The target is a DUF2020 domain-containing protein from Pseudonocardiaceae.

Target sequence: MRRVLPALLAAAALAGCSAQPAPEAPPSPSAPATTAVQLPPEPTPARAAPCPYLENSFVADSNGQRVSKVEISADQPHPTCFFYALSGKLQLTVRVYTGDPAVAKALVDQAAPVATSNPAAEPPGWQGGYASKPDGAVYAVARDGTAVIVTTNQQQTVKARTVARQAISRL

Starting minibinder sequence: DYDQYYRLYNSPDFDKELFRRKYPEYAEQYRRANPEQQFRVFRRYFLYFYQKHYPEKFRENFPFFFQ

In silico complex, binder last:
């Protein structure tokens, strides 16, 4: 039986293990299994109208693309806003959810998965995640029962964050 | 960075029992994640909990988020 043993040691000790030992997972709950949170349907454009939270000029300046039109969803009390580029392609969306805190968190975690995104905590009191992707970026945060989720076709996550902070300030 | 999260999690002030009760899905998501992703899962759930239940300590230990 060798301790070969060295393979184990090396793997454990290497710089590739730059992360600290992970915290112990909590004990499995002895109670009933967690119940899946029901998510509202993904919003779709319903009509051409101004976004209640954002001026077109602010979006154009923040996202670096002129706005050719805006559509909003039928959701109440807060519609989702769809901003289009001159090409006619979607450049940026702002989704606002108000309701159950568990649903707000679940929407954020859907947009910015906990395993693959970076933590977002701006503005103060809001918590969620952000990520850059080949086709754009997302900034998604919630506070209590409100979630704000910004997606952009731009890869710089700061652009999504800037828009999210502005939208939050107008709620 | 990583050291701060583990230090706070393991401090006597951190209520691990309440953490488990508030986020029962955490253990399953942590277990399903690959080793590289496990810290990200922990960090997100830690920050959800810490900001909510220790808001003053959150401001003290994570001042970057208040820039």
């Amino acid at each position: 039986m060798r301790r070969v043993l060295p393979a184990l040691l090396a793997a454990a000790a290497l710089a590739g293990c730059s992360a600290q030992p992970a915290p112990e997972a909590p004990p499995s709950p002895s109670a009933p299994a967690t119940t899946a949170v029901q998510l509202p349907p993904e919003p779709t454009p319903a009509r051409a109208a101004p976004c209640p939270y954002l001026e077109n000029s602010f979006v154009a300046d923040s996202n670096g693309q002129r706005v050719s039109k805006v559509e909003i969803s039928a959701d109440q009390p807060h519609p989702t806003c769809f901003f289009y580029a001159l090409s006619g392609k979607l450049q940026l969306t702002v989704r606002v959810y108000t309701g159950d805190p568990a649903v707000a968190k679940a929407l954020v975690d859907q947009a910015a998965p906990v395993a693959t995104s970076n933590p977002a905590a701006e503005p103060p009191g809001w918590q969620g995640g952000y990520a850059s992707k080949p086709d754009g970026a997302v900034y998604a945060v919630a506070r209590d029962g409100t979630a704000v989720i910004v997606t952009t076709n731009q890869q710089q996550t700061v652009k999504a964050r800037t828009v999210a902070r502005q939208a939050i300030s107008r709620l | 960075d990583y050291d701060q999260y583990y230090r706070l999690y393991n401090s006597p002030d951190f209520d691990k029992e309440l953490f488990r009760r508030k986020y029962p899905e955490y253990a399953e998501q942590y277990r399903r994640a690959n080793p590289e992703q496990q810290f990200r899962v922990f960090r997100r759930y830690f920050l959800y909990f810490y900001q909510k239940h220790y808001p003053e300590k959150f401001r003290e230990n994570f001042p970057f988020f208040f820039q």

All structures and binding outcomes here are computed predictions, not measurements.

The first step is R20Y/L47H. Binder Arg20, in helix 2, rests on target Pro26, and binder Leu47, in helix 4, on target Pro119. The predicted outcome for engagement of the target is no real change, so the starting design remains the parent, the best design so far. Both new rings keep those proline contacts, and a few added contacts elsewhere bring no evident benefit.

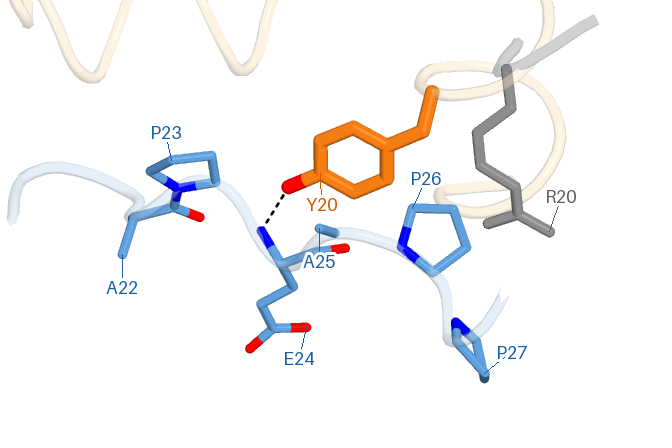
R20Y beside target Ala22 to Pro27, with the old side chain gray, the new one orange and target residues blue. The close-ups each come from a single predicted structure, whose polar contacts are dashed; the text goes by what most predictions agree on, which may be fewer bonds.

Next is Q29N/F65Y. Binder Gln29, in helix 3, grazes target Val114, while Phe65, in the binder's tail, lies against target Ala121. The predicted interface is likely better than the parent's, and both mutations are kept. Asn29 makes no lasting contact, and Tyr65 stays on Ala121. Its hydroxyl may suit a partly exposed site, but the contacts do not explain the gain or show which mutation matters.

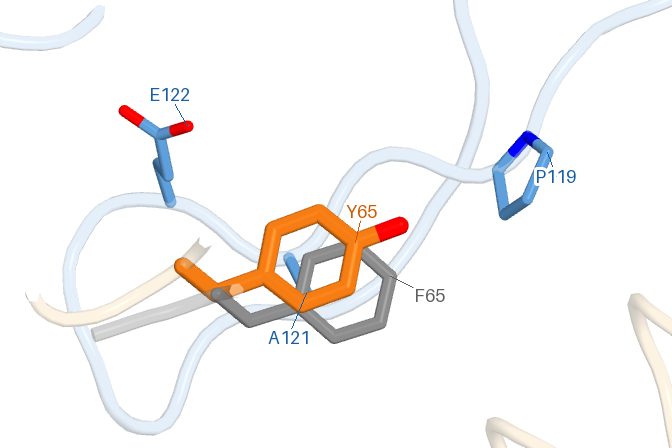
F65Y with target Pro119, Ala121 and Glu122.

F42L replaces a helix 4 ring that sits on target Pro23. With it, the modelled complex seems far more loosely bound, and the parent stays. Leu42 loses the proline, and binder Arg44 and Gln51 also give up contacts. Aromatic faces pack well against proline, so being hydrophobic is probably not enough here.

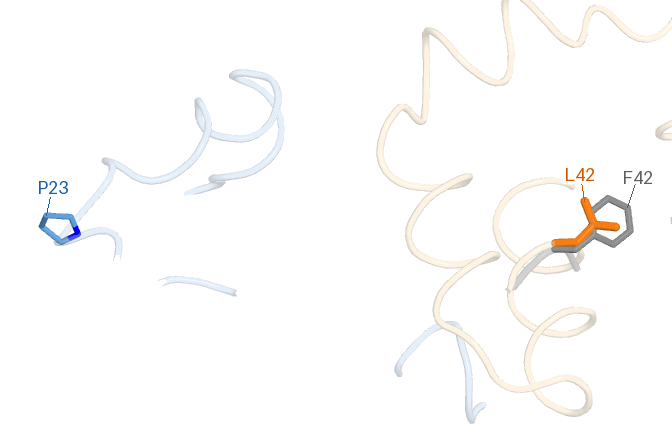
F42L with target Pro23.

Q37F/R44V/Y45E falls entirely in helix 4. Binder Gln37 touches target Ala115, and binder Tyr45 touches target Val114. Binder Arg44 ties several target residues together: it forms a salt bridge with Asp109, hydrogen-bonds to Ser117 and the backbones of Ala112 and Gly128, and lies against Val114 and Pro119. The predicted outcome is a large loss of binding, and the variant is dropped. No reliable placement emerges. Valine cannot reproduce arginine's polar network, a plausible cause, though the other mutations may contribute.

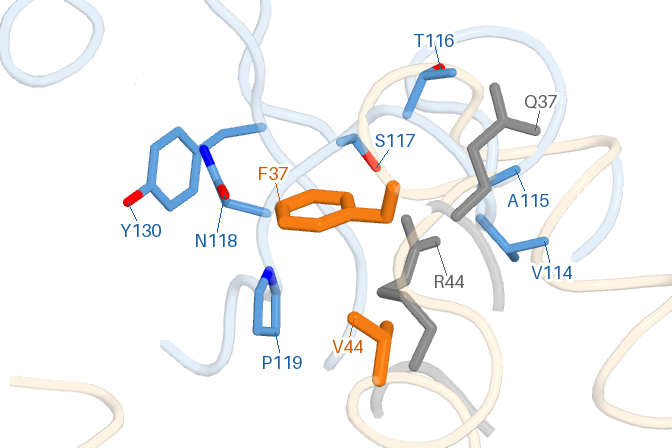
R44V and Q37F overlaid on the parent's pose, with target Val114 to Pro119 and Tyr130.

R40L/R44Y/Y48E changes binder Arg44 and its neighbours one helical turn to either side. Arg40 contacts target Ala115 and the Ser117 backbone. Tyr48 lies across target Lys105, Asp109, Gln127 and Gly128, hydrogen-bonding to Asp109. The takeaway is that predicted binding deteriorates sharply, so the parent stands. The binder's position becomes uncertain. Both partners of target Asp109 are gone, and a glutamate near that aspartate may add repulsion.

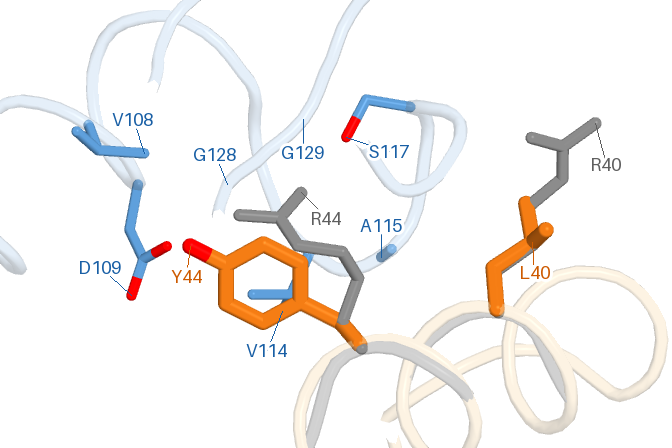
R44Y and R40L overlaid on the parent's pose, near target Asp109, Val114, Ala115 and Ser117.

Y9K/L47T/Q51R spans helices 1 and 4. Binder Tyr9 meets target Pro23 and the Glu24 backbone, Leu47 meets target Pro119 and Gln127, and Gln51 hydrogen-bonds to target Gln127 and the Trp126 backbone. As modelled, the combination appears to impair binding severely and is discarded. The binder sits differently, with Lys9 off the target, Thr47 on target Val114 and Ala115, and Arg51 brushing target Ala115 and Thr116. Changing supports on separate patches probably destabilizes the original arrangement.

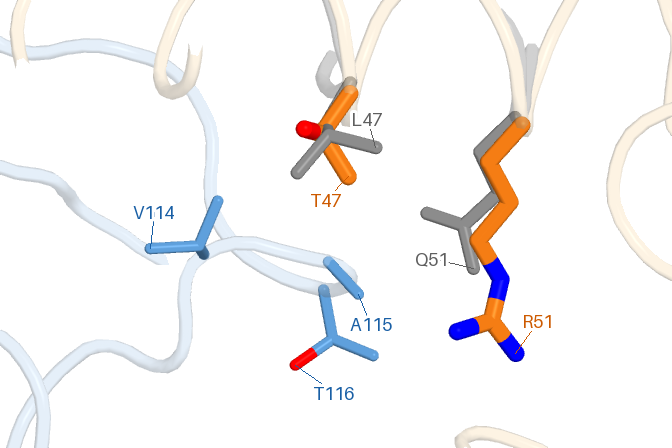
Q51R and L47T near target Val114, Ala115 and Thr116, with the parent overlaid on the variant's pose.

F42Y/R44K/Q67S alters the binder's ring on target Pro23, its networked arginine, and its last residue, which skims target Glu122. The predicted result for target engagement is a heavy loss, and nothing is kept. There is no trustworthy pose to inspect. Lysine retains the charge but lacks arginine's flat array of hydrogen-bond donors, so charge alone may be insufficient, although the hydroxyl on Tyr42 could also interfere.

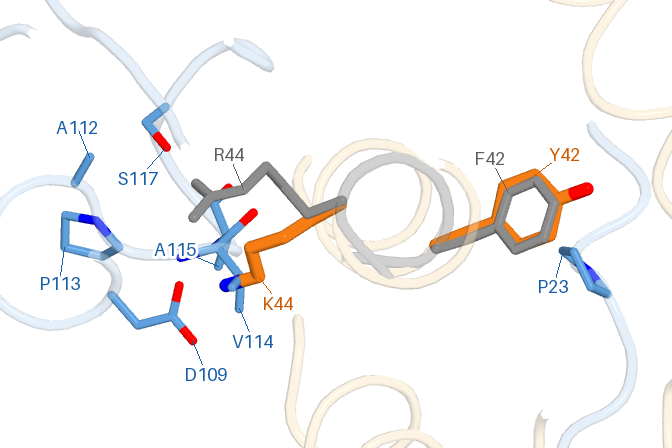
R44K and F42Y overlaid on the parent's pose, near target Pro23, Asp109, Ala112 and Ser117.

In Y9M/A27Y, binder Tyr9 starts against target Pro23, and binder Ala27, in helix 3, against target Ala25. The computed interface is likely much worse than that of the parent, which is retained. The variant cannot be placed with confidence. Methionine removes an aromatic partner for the proline, and tyrosine may be too bulky where alanine fits.

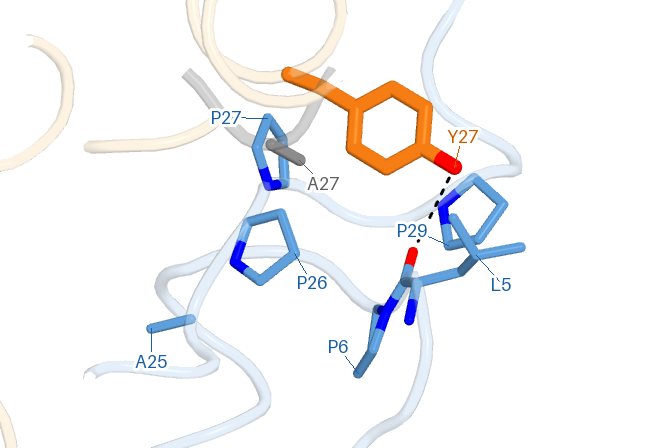
A27Y near target Ala25, Pro26, Pro27 and Pro29.

E25Q/F42W changes binder Glu25, which forms a salt bridge from helix 3 to target Lys105, and binder Phe42 on target Pro23. With this pair, the predicted complex seems much more loosely bound, and neither mutation is kept. No dependable pose results. Glutamine cannot supply the charge, and tryptophan may overfill the space by the proline; either could be responsible.

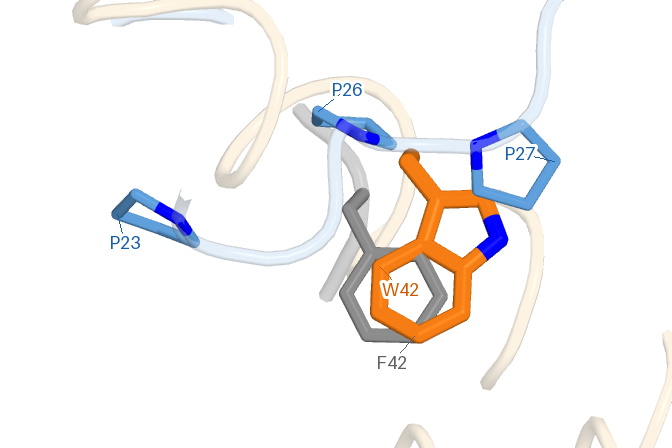
F42W with target Pro23, Pro26 and Pro27.

The next step is R20Y/F64E/F66Y. In the parent, Arg20 only brushes target Glu24 and Pro26. In its tail, Phe64 has no regular partner and Phe66 rests on target Pro124. The outcome is a predicted gain in binding, and this variant becomes the parent. Tyr20 settles on Pro26, Glu64 skims target Glu122, and Tyr66 keeps Pro124. Another ring against proline may help, but R20Y brings no gain alongside L47H in the first step, so the more polar tail may matter too.

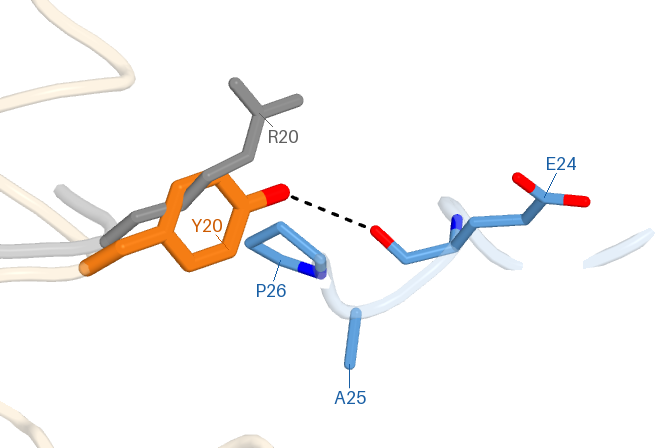
R20Y with target Glu24, Ala25 and Pro26.

R44V now comes alone, replacing the binder arginine that links target Asp109, Ala112, Ser117 and Gly128. The takeaway is a steep fall in predicted binding, and the arginine stays. The binder adopts a different pose, with Val44 against target Gln127 and Gly128. This isolates the importance of Arg44, whose reach, charge and hydrogen bonds probably hold helix 4 in register.

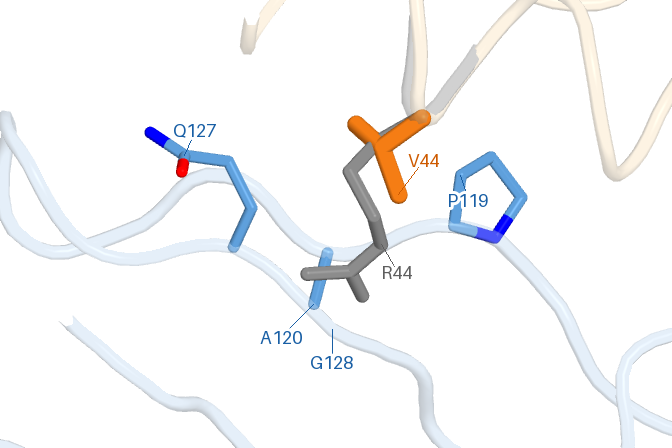
R44V near target Pro119, Ala120, Gln127 and Gly128, with the parent overlaid on the variant's pose.

Q37F/F39V/Y65M changes binder Gln37 on target Ala115, Phe39 at the fringe of target Ala22, and Tyr65 on target Ala121. In the model it appears to impair binding greatly, so the parent holds. No clear placement survives. Two rings are lost and a bulky one is added elsewhere, but the cause is unresolved. Both variants carrying Q37F fare badly, yet neither isolates it.

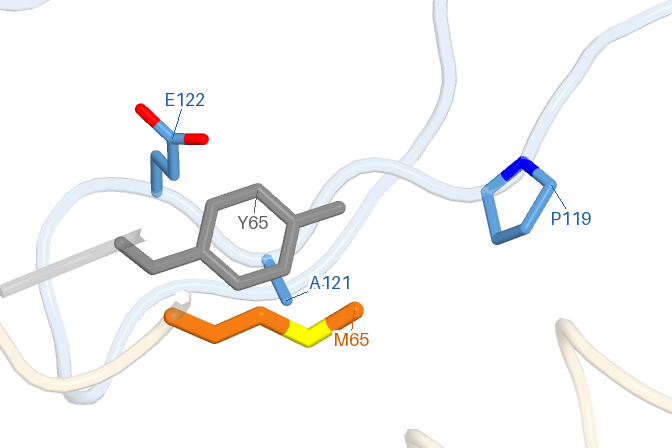
Y65M with target Pro119, Ala121 and Glu122.

In A27Q/Y30E/R40M, binder Ala27 begins lightly touching target Ala25 and Pro26. Tyr30, also in helix 3, covers target Ala22 and Pro23 and bonds to the Ala22 backbone, while Arg40 hydrogen-bonds to target Asn118 and the Ser117 backbone. The computed effect on engagement is a large loss, and the mutations are dropped. The pose shifts: Gln27 and Glu30 hold no contact, Met40 lies on target Thr116 and Ser117, and binder Tyr6 and Tyr9 leave target Pro23. Disruption of the aromatic cluster around that proline is a likely contributor, as is the loss of arginine's hydrogen bonds.

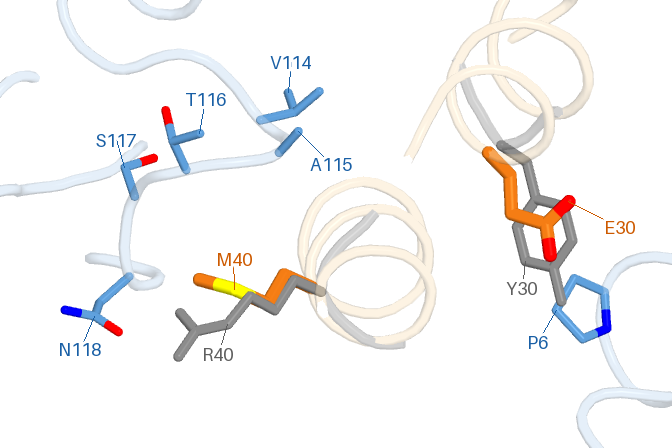
R40M and Y30E with target Pro6 and Val114 to Asn118, the parent overlaid on the variant's pose.

Y26L/R44L/K52R involves binder Tyr26, which reaches from helix 3 to target Ala25, the Arg44 network, and Lys52 in helix 4, which grazes target Asp144. The modelled interface is likely far poorer than the parent's, and the variant is set aside. Its pose is unreliable. Leucine, like valine, offers none of arginine's polar side-chain bonds, which could explain the loss without clearing the other mutations.

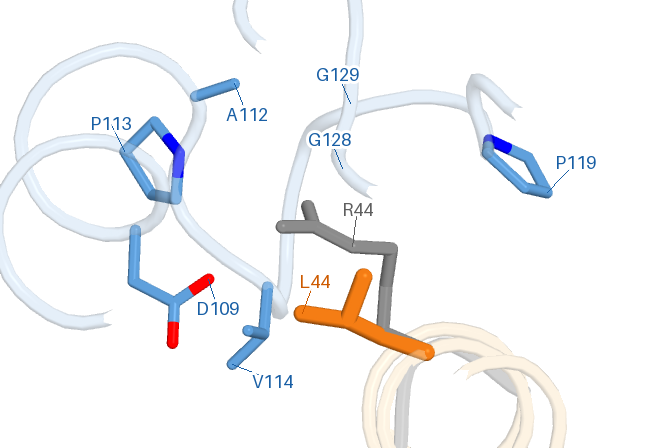
R44L overlaid on the parent's pose, near target Asp109, Ala112, Val114 and Gly128.

Y30L/Q51N/Y66I changes binder Tyr30 on target Ala22 and Pro23, Gln51 along target Gly125 to Gln127, and Tyr66 on target Pro124. The computed complex seems far more loosely bound, so the parent continues. Asn51 preserves the hydrogen bonds, but Leu30 keeps only Ala22, Ile66 comes off the target, and binder Tyr6 loses Pro23. Again, aliphatic side chains seem poor substitutes for rings against proline, though the effects cannot be separated.

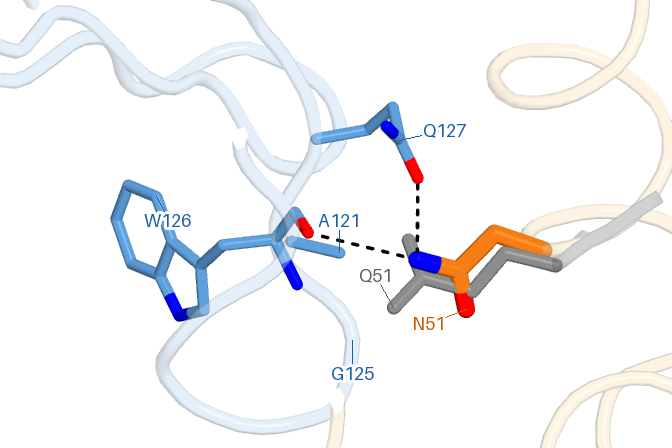
Q51N with target Ala121, Gly125, Trp126 and Gln127.

F58I replaces a helix 5 residue in glancing contact with target Ala121 and Gln127. The outcome is a loss of predicted binding, and Phe58 is retained. Ile58 grazes only Gln127, while binder Gln51 loses its hydrogen bonds and binder Arg44 leaves target Pro119. The ring may help position other interface residues despite touching little itself.

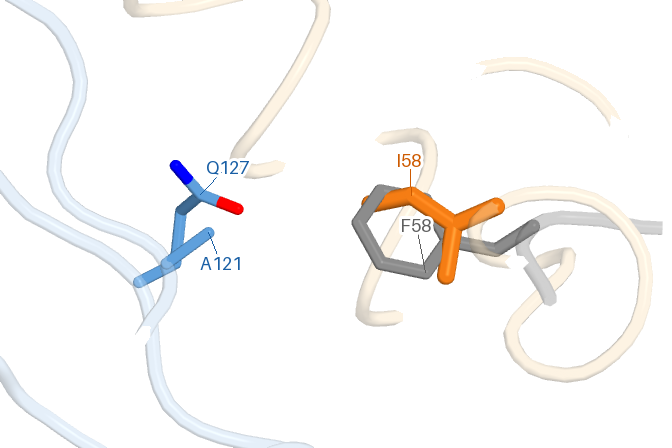
F58I with target Ala121 and Gln127.

L47H returns by itself, replacing the binder leucine on target Pro119. The takeaway is that predicted binding improves, and the mutation is carried forward. His47 keeps Pro119 and adds packing and a hydrogen bond with target Gln127. Binder Arg43 also bonds to target Asn118, and Phe58 settles on target Ala121, though a few other contacts lapse. A polar ring plausibly suits a site between a proline and an amide. His47 lacks the Gln127 bond in the first step, so its benefit may depend on the surrounding sequence.

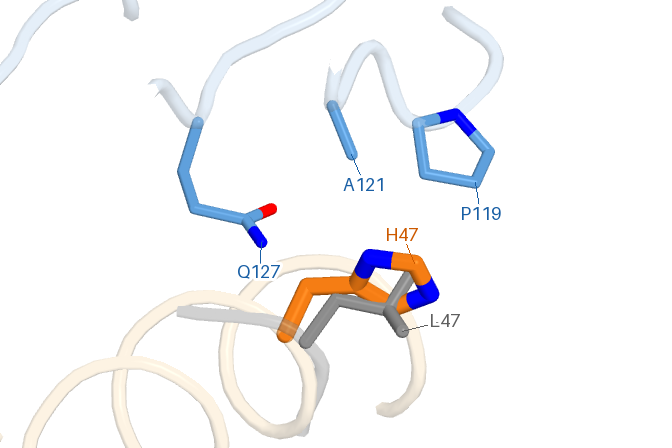
L47H with target Pro119, Ala121 and Gln127.

Y45D changes the helix 4 tyrosine that covers target Val114. As modelled, it appears to weaken binding drastically and is not kept. The binder has no well-defined placement. A short, charged side chain probably cannot cover the valine and may be repelled by target Asp109.

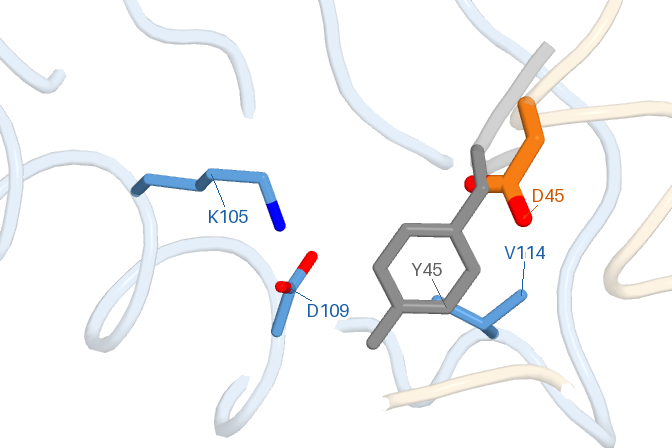
Y45D with target Lys105, Asp109 and Val114.

Y48Q replaces the binder ring that spans target Lys105, Asp109, Gln127 and Gly128. The predicted outcome for engagement is a large loss, leaving the parent in place. No credible pose is found. Glutamine can hydrogen-bond, but it probably lacks the breadth and rigidity to fill this site while reaching Asp109.

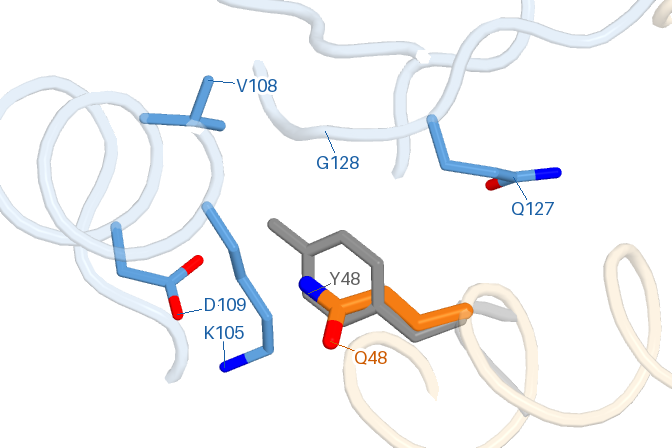
Y48Q overlaid on the parent's pose, with target Lys105, Val108, Asp109, Gln127 and Gly128.

The best design overall carries R20Y/Q29N/L47H/F64E/F65Y/F66Y. It is predicted to bind far better than the starting design, with a confidently modelled interface.

Final sequence: DYDQYYRLYNSPDFDKELFYRKYPEYAENYRRANPEQQFRVFRRYFHYFYQKHYPEKFRENFPEYYQ

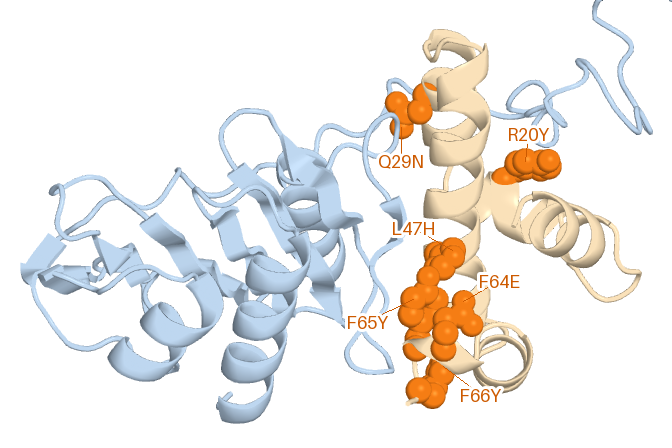
The whole final complex, with the target pale blue, the binder pale orange and side chains that differ from the start as orange spheres.

The predictions favor a binder anchored by helix 4. Position 44 wants arginine, joining target Asp109 to Ser117 and nearby backbone groups. Binder positions 45 and 48 want tyrosine, one covering target Val114 and the other packing broadly while bonding to target Asp109. Single mutations support all three. In the final context, histidine suits binder position 47, between target Pro119 and Gln127.

They also favor aromatic rings against the target's prolines. Binder Phe42 on target Pro23 is the clearest case, accompanied there by binder Tyr6, Tyr9 and Tyr30, with Tyr20 on target Pro26 and Tyr66 on target Pro124. Binder Phe58 is preferred over isoleucine beside target Ala121. The binder's Glu25, Arg40, Gln51 and more polar tail seem worth keeping, although that evidence comes only from combined mutations. The changes to avoid are replacing Arg44, putting acidic side chains near target Asp109 and Val114, and trading interface rings for smaller aliphatic or polar groups.